# Mutations in a nanobody designed against a DUF3168 domain-containing protein

Target, a DUF3168 domain-containing protein: MSNINEILAAILPTERVIYTGKDKPRTYCTFQRVLENAALSADDTEKQAQITYRVTLFSKTDYESTLETIKAALVAAGFYINAVEGEDYETDTGYYKIPITVQTIKS

Starting nanobody, numbered sequentially along its chain: QVQLQESGGGLVQPGGSLRLSCAASGDISSIDVMGWYRQAPGHQRELVAVKIREDITYYTESVKGRFTISRDNARKMVYLQMNSLKPEDTAVYYCNAVDPKRAYRGSDNYNYWGQGTQVTVSS

Here is the predicted structure of the unmutated complex.
Amino acid sequence: MSNINEILAAILPTERVIYTGKDKPRTYCTFQRVLENAALSADDTEKQAQITYRVTLFSKTDYESTLETIKAALVAAGFYINAVEGEDYETDTGYYKIPITVQTIKS
Amino acid sequence: QVQLQESGGGLVQPGGSLRLSCAASGDISSIDVMGWYRQAPGHQRELVAVKIREDITYYTESVKGRFTISRDNARKMVYLQMNSLKPEDTAVYYCNAVDPKRAYRGSDNYNYWGQGTQVTVSS
Repeated sequence: MSNINEILAAILPTERVIYTGKDKPRTYCTFQRVLENAALSADDTEKQAQITYRVTLFSKTDYESTLETIKAALVAAGFYINAVEGEDYETDTGYYKIPITVQTIKS
Repeated sequence: QVQLQESGGGLVQPGGSLRLSCAASGDISSIDVMGWYRQAPGHQRELVAVKIREDITYYTESVKGRFTISRDNARKMVYLQMNSLKPEDTAVYYCNAVDPKRAYRGSDNYNYWGQGTQVTVSS
């Protein structure tokens, strides 16, 4: 079972919700569960939940290859990419931020 | 440190095949993510294929069914078998390996790249 943390942590430094380490990498991401909805299986005898995550890529450097790898890995693992939002820039820290909304079915 | 060296590029006619190899050296015993990127003139570097452990394999849409990524951990090699080559596949191909564990200790570099190998598909 490839959960979202295992997938992301294989690609880049990853923490849930907020990065708390003192020595932040130049590129890292966070993830958080933002919503869980009930979903029914096609046979009505089994209920499943749809889970929405926010994945946020932070980078001080060119991030486009890393962003492509994150999206590719999540798609290959069965997540749906709902949105890749526009970049933002944290002037205090020097990081670009790229939020990504993804969904999967919890079984 | 991990060092990557590509080989196997060259000139080939449309419809032909090439096998790219990437030899890894250094401290590679726990690297889970390896992949191939390419960069054509006037374009950004793009992901072609990535393999995460044994269970996740991704190919960009334009190469599905034609390219196959594989690993040989005993020989510390990763391969890209490229069949049915098209002029659109012309690019410099880069091997990539990722070890995020080094970045958790404040390291600045957890991505490793080879120098690239040219693939040219022309009639």

All structures and outcomes here were computed rather than measured, and reflect a model's assessment of the interface.

Mutant 1. V50I, in CDR2, made the nanobody less likely to bind, by the model. V50 had no consistent contact with the target, and with isoleucine there the complex could not be modelled reliably. The mutation added only a methylene group, and the contacts did not explain its cost. The starting design remained the baseline.

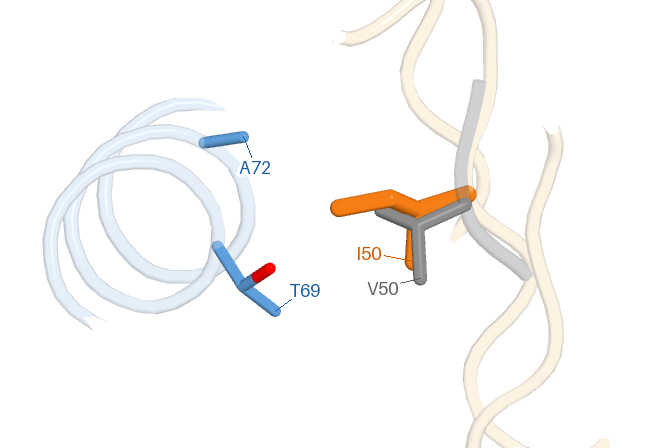
V50I near target T69 and A72, with the old side chain in gray, the new one in orange and target residues in blue. Each close-up shows one of several predicted models, with close polar atoms joined by dashes; only those that persist from model to model count as bonds in the text.

Mutant 2. I52D and T57V, both in CDR2, left binding far less likely in the prediction. I52 had rested against target I11 and A73, bridging helical segments, while T57 only grazed target A76. The mutant had no dependable placement. A carboxylate is costly to bury among nonpolar side chains, so I52D was the more plausible cause, although the pair was not separated.

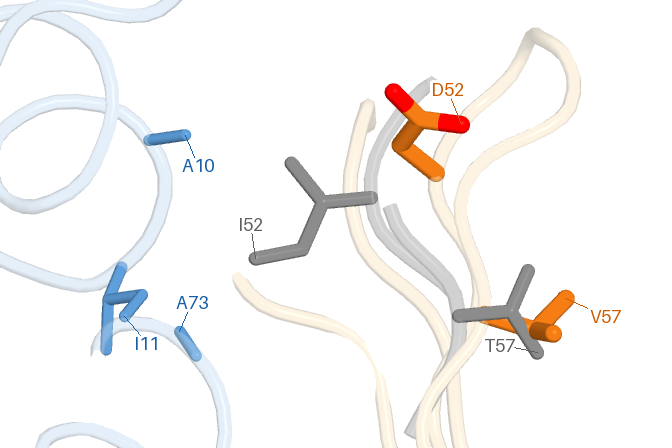
I52D and T57V, superimposed on the earlier pose, with target A10, I11 and A73.

Mutant 3. With Y58A in CDR2, the model judged binding less likely. The tyrosine had lain against target A72, a small helical residue that leaves room for a broad ring above it. Cutting the ring back to a methyl group probably uncovered that surface, though the mutant's position was too uncertain to confirm this.

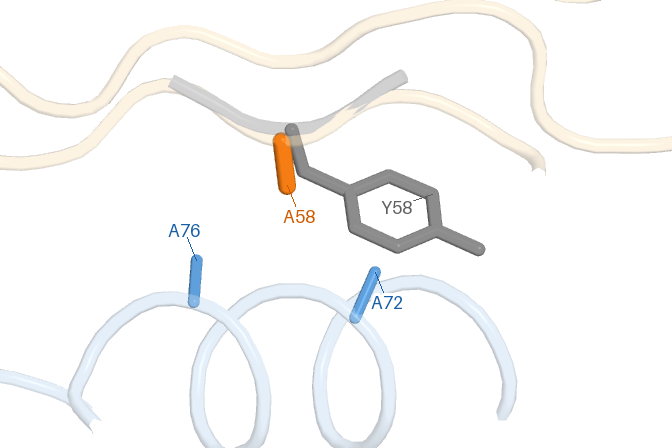
Y58A beside target A72 and A76.

Mutant 4. The CDR3 pair Y104F and D108E lowered the predicted likelihood of binding. Y104 had made no lasting contact, whereas D108 lay against R26 in a target loop. Glutamate kept the negative charge that suits an arginine neighbour but carried it farther from the backbone. No reliable complex emerged, and the loss could not be assigned to either mutation.

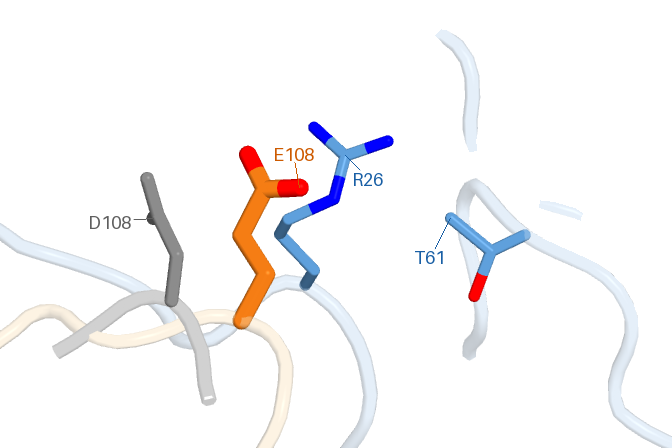
D108E, superimposed on the earlier pose, with target R26 and T61.

Mutant 5. I56V in CDR2 and P100T in CDR3 gave a nanobody much less likely to bind, by the model. I56 had only brushed target I7, A73, A76 and A77. P100 nestled against target A10, I11, L12 and P13, where a helix gives way to a loop. The mutant could not be placed with confidence. Threonine may have loosened CDR3 and brought a hydroxyl to a nonpolar patch, but the shorter valine could also have contributed.

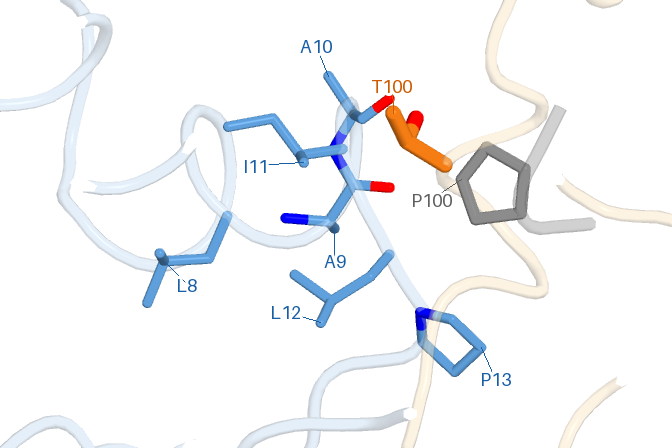
P100T, superimposed on the earlier pose, with target L8, A9, A10, I11, L12 and P13.

Mutant 6. After R53T in CDR2, binding was predicted to be less likely. R53 had made only glancing contact with target E6 and A10, and the mutant's binding geometry was unresolved. The long, positive arginine may have offered some attraction to E6 that threonine could not, although no salt bridge had been seen.

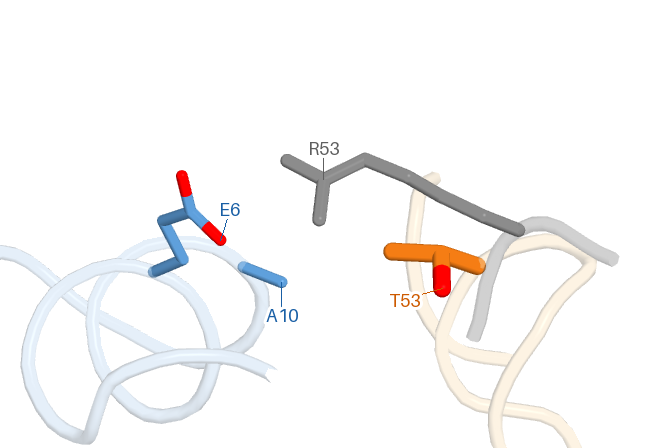
R53T near target E6 and A10.

Mutant 7. S107D, in CDR3, left the predicted likelihood of binding about the same. Neither serine nor aspartate engaged the target consistently, so the new charge had no evident partner there. Framework residue L47 lost its packing against target E68 without apparent cost. The mutation was not kept.

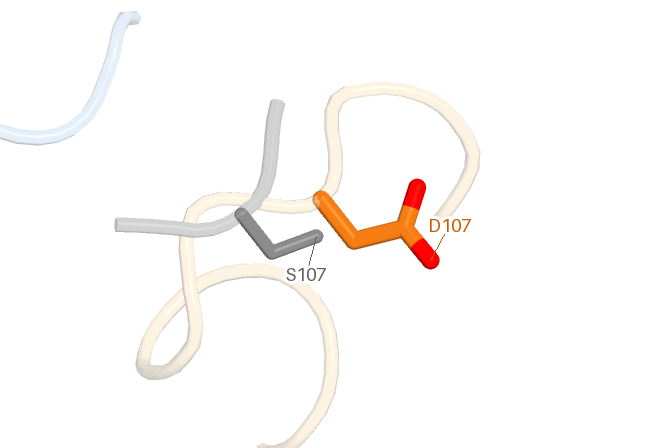
S107D, with no target residue close enough to be drawn.

Mutant 8. The model rated I56F in CDR2 with P100R in CDR3 far less likely to bind. A rigid ring replaced the isoleucine that skimmed target I7, A73, A76 and A77, and a long, charged chain replaced the proline fitted against target A10 through P13. No trustworthy arrangement was found. Either could have caused crowding, and arginine was a poor chemical match for that nonpolar stretch.

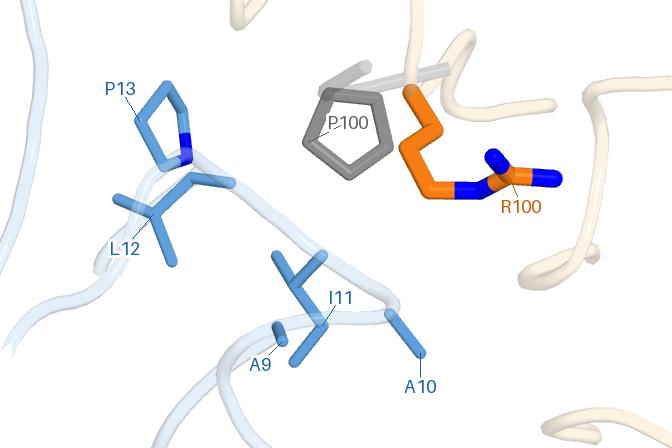
P100R with target A9, A10, I11, L12 and P13.

Mutant 9. Combining V33I in CDR1 with Y110H in CDR3 sharply reduced the modelled chance of binding. V33 had touched target A10 and I11, and Y110 had covered target L12, P13 and the strand residue T27. The mutant's placement was uncertain. Isoleucine may have overfilled a close fit, or the smaller, more polar histidine ring may have covered its patch less well.

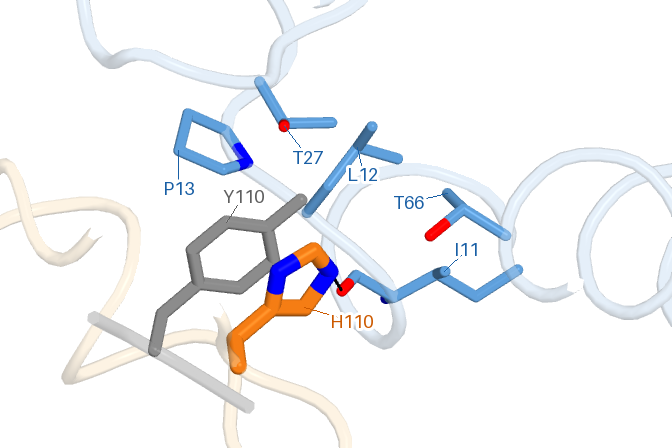
Y110H with target I11, L12, P13, T27 and T66.

Mutant 10. Y110R on its own was less likely to bind, according to the model. Arginine replaced the ring that had lain across target L12, P13 and T27, and the predicted complex became unreliable. None of those residues could neutralize a positive charge, which suggested that the site preferred an uncharged, largely hydrophobic side chain.

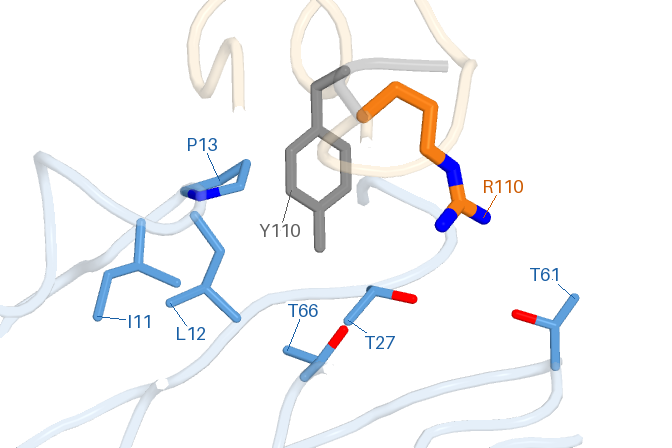
Y110R with target I11, L12, P13, T27, T61 and T66.

Mutant 11. The single mutation I52T made predicted binding far less likely. Threonine kept the branching of isoleucine but was shorter and carried a hydroxyl, and the model no longer settled on a complex. Together with mutant 2, this implied that the contact with target I11 and A73 needed nonpolar bulk. Even an uncharged polar replacement was poorly tolerated.

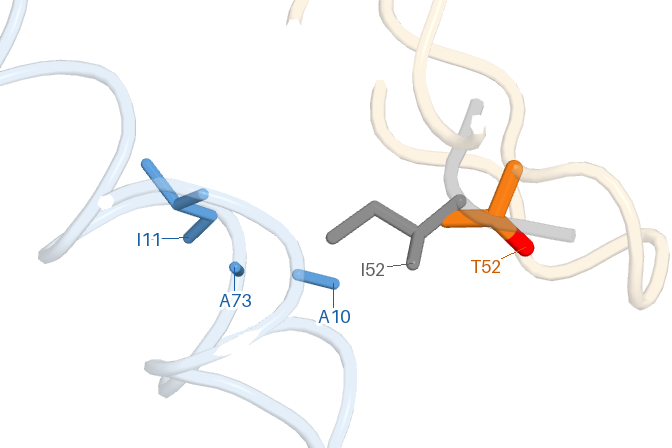
I52T, superimposed on the earlier pose, with target A10, I11 and A73.

Mutant 12. I56L in CDR2 and V98I in CDR3 made the nanobody more likely to bind, by the model. Where I56 had only skimmed the surface, L56 sat firmly against target I7, A76 and A77. I98 kept the valine's contact with target I11 and also reached T69. Elsewhere, Y58 gained target V75, while V33, L47 and Y110 lost their packing against target A10, E68 and L12, respectively. Leucine's more distant branch point and isoleucine's extra carbon probably improved the hydrophobic fit, though neither was tested alone. Both entered the baseline.

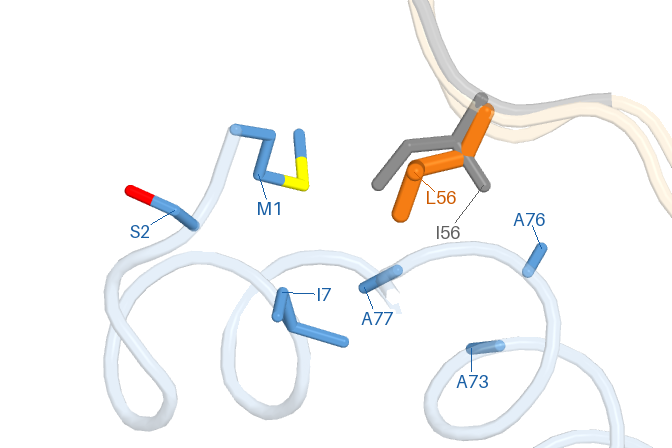
I56L with target M1, S2, I7, A73, A76 and A77.

Mutant 13. With D55E in CDR2 and P100V in CDR3, the predicted chance of binding fell below that of the new baseline. The nanobody also adopted a different pose. D55 had lacked a regular partner, whereas E55 touched and hydrogen-bonded to target T69. P100 had lain against target A10, I11 and L12, but V100 met target K71, A72 and V75. These contacts belonged to a rearranged complex and evidently did not compensate for the original fit. Which mutation drove the shift was unclear.

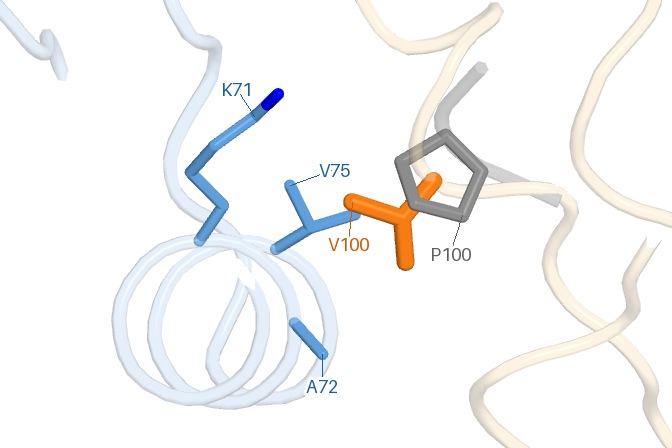
P100V with target K71, A72 and V75, the old binder superimposed on the new pose.

Mutant 14. D32Q in CDR1 and Y58T in CDR2 were together far less likely to bind in the model. Q32 made fuller contact with target A10 than aspartate had. T58 touched target A72 and A76, where the tyrosine had covered A72 and V75. Loss of the broad ring may have mattered, but these modest contact changes did not account for so large a drop.

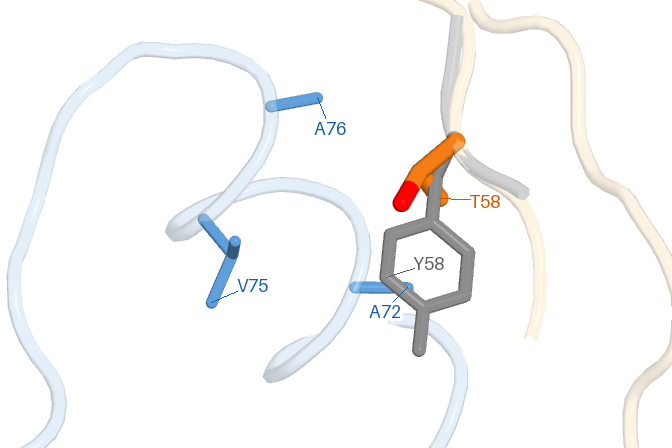
Y58T with target A72, V75 and A76.

Mutant 15. D32A with Y58R also lowered the computed likelihood of binding by a large margin. Alanine removed an acidic group that had only marginal contact with target A10, and arginine brought a charge to the tyrosine's place against target A72 and V75. That nonpolar surface offered it no counter-charge. With no dependable structure and both positions changed, the cause remained uncertain.

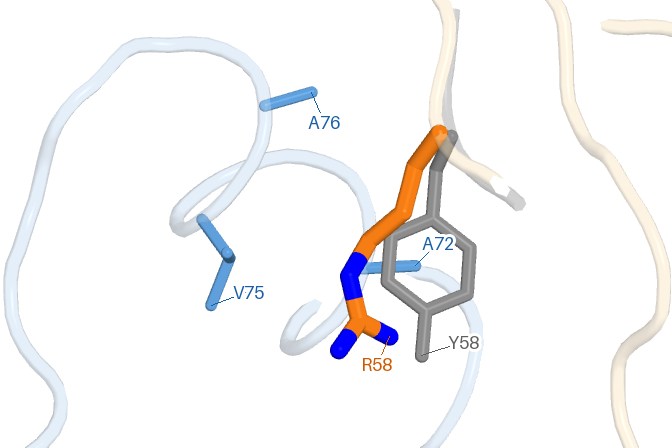
Y58R with target A72, V75 and A76.

Mutant 16. Y58A in CDR2 and R105Y in CDR3 yielded a design the model considered less likely to bind. A58 still touched target A72 but no longer reached V75, and neither residue at binder position 105 held a contact. I52 gained packing against target I11, L56 against target A73, and Y110 formed a hydrogen bond to target T27. Those gains apparently fell short of replacing the ring, in keeping with mutant 3.

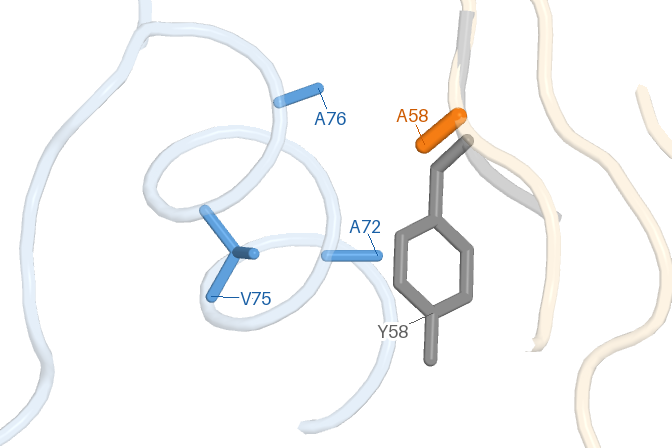
Y58A with target A72, V75 and A76.

Mutant 17. Y58N alone made binding far less likely, as modelled. A short polar amide replaced the ring that had spanned target A72 and V75, and the nanobody could no longer be positioned reliably. In this baseline, asparagine seemingly could not make up for the lost nonpolar contact.

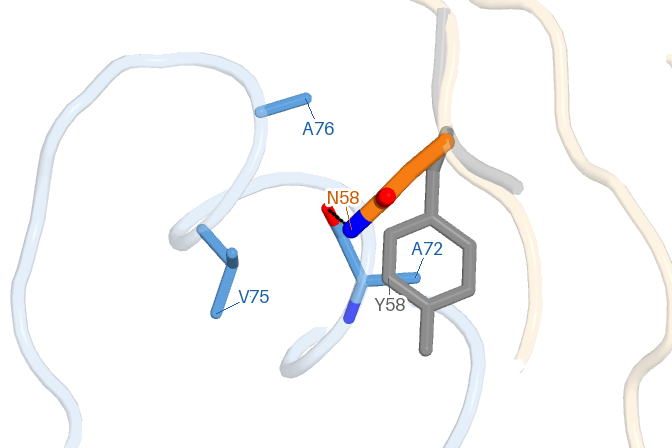
Y58N with target A72, V75 and A76.

Mutant 18. V50I and Y58N together, both in CDR2, raised the predicted likelihood of binding. V50 had only grazed target A72, whereas I50 lay against target A73. N58 gave up the tyrosine's contacts with target A72 and V75, instead touching A76 and hydrogen-bonding to its backbone. The framework adjusted too: R45 formed a salt bridge with target E68, and Y37 met target A72 while losing its hydrogen bonds to target T69 and the S65 backbone. V33 traded target I11 for A10. Each mutation had been unfavorable alone, although V50I was tested that way only in the starting design. The smaller residue at 58 may have let the larger one at 50 settle against the helix. Both were carried into the baseline.

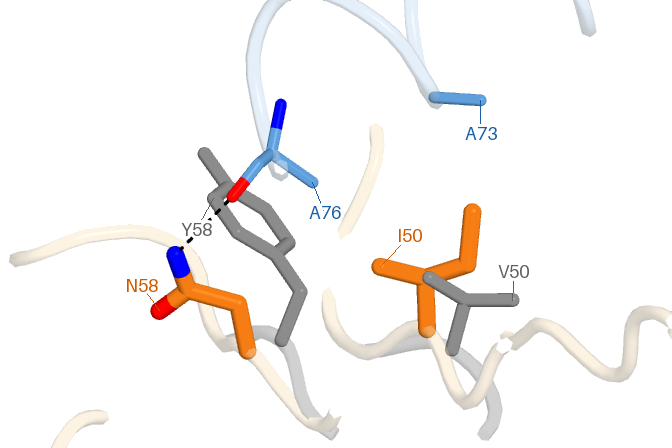
Y58N and V50I with target A73 and A76, the old binder superimposed on the new pose.

Mutant 19. Y110F, in CDR3, was more likely to bind than the baseline, by the model. Y110 had rested on target T27 and hydrogen-bonded to target T66. F110 kept the T27 contact without that bond, and Y37 gained contact with target E68. A partly buried hydroxyl must give up water to bond with a protein, and here the exchange may not have paid. Unlike histidine or arginine, phenylalanine preserved the nonpolar ring. The mutation was kept.

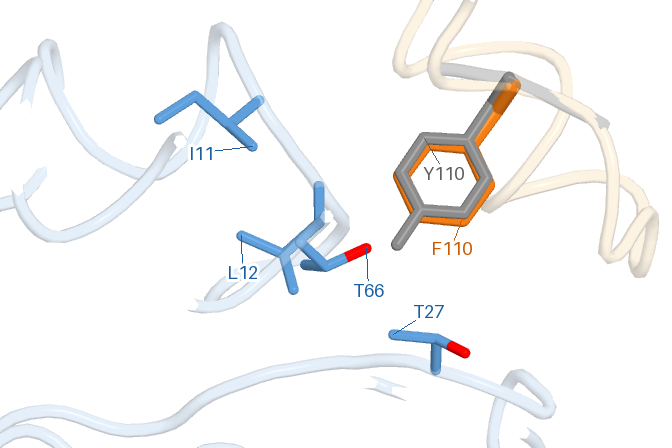
Y110F with target I11, L12, T27 and T66.

Mutant 19 was the best design overall, carrying V50I, I56L, Y58N, V98I and Y110F. Its interface was modelled with confidence, and it was predicted to be far more likely to bind than the starting nanobody.

Final nanobody: QVQLQESGGGLVQPGGSLRLSCAASGDISSIDVMGWYRQAPGHQRELVAIKIREDLTNYTESVKGRFTISRDNARKMVYLQMNSLKPEDTAVYYCNAIDPKRAYRGSDNFNYWGQGTQVTVSS

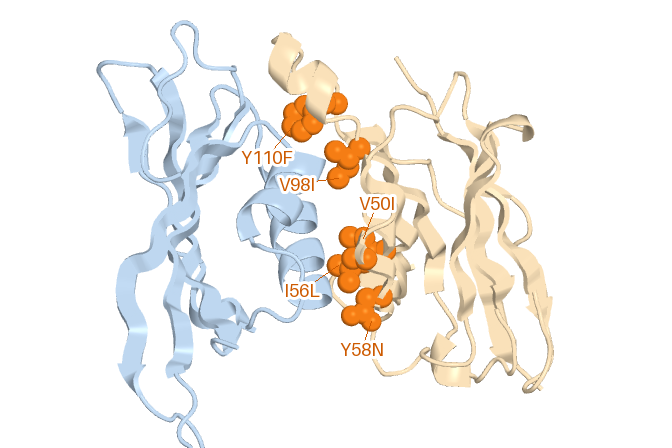
The final complex, with the target in pale blue, the binder in pale orange and the side chains that differ from the start as orange spheres.

Against this target, the predictions favored close hydrophobic coverage of the helical surface formed by target I7, A10, I11, T69, A73, A76 and A77. Aliphatic binder side chains supplied it: I52 against target I7 and A73, I50 against A73, L56 against A76 and A77, and I98 against I11 and T69. Binder P100 covered target A10 and I11, and every mutant that replaced it fared worse, though each carried a second mutation. Binder position 110 did best with a plain aromatic ring against target T27.

Polar contacts complemented this core in the final model. Binder R45 paired with target E68 and binder D108 with target R26, while N58, N111 and W113 hydrogen-bonded to the target's A76 backbone, T69 and S65, respectively. Binder D55 lay near the like-charged target E6, a possible weakness left unresolved.

The predictions disfavored polar or charged residues at binder position 52, arginine at 110 and threonine in place of R53. They also disfavored removing the ring at 58, except where asparagine was accompanied by I50, so those positions were best chosen together.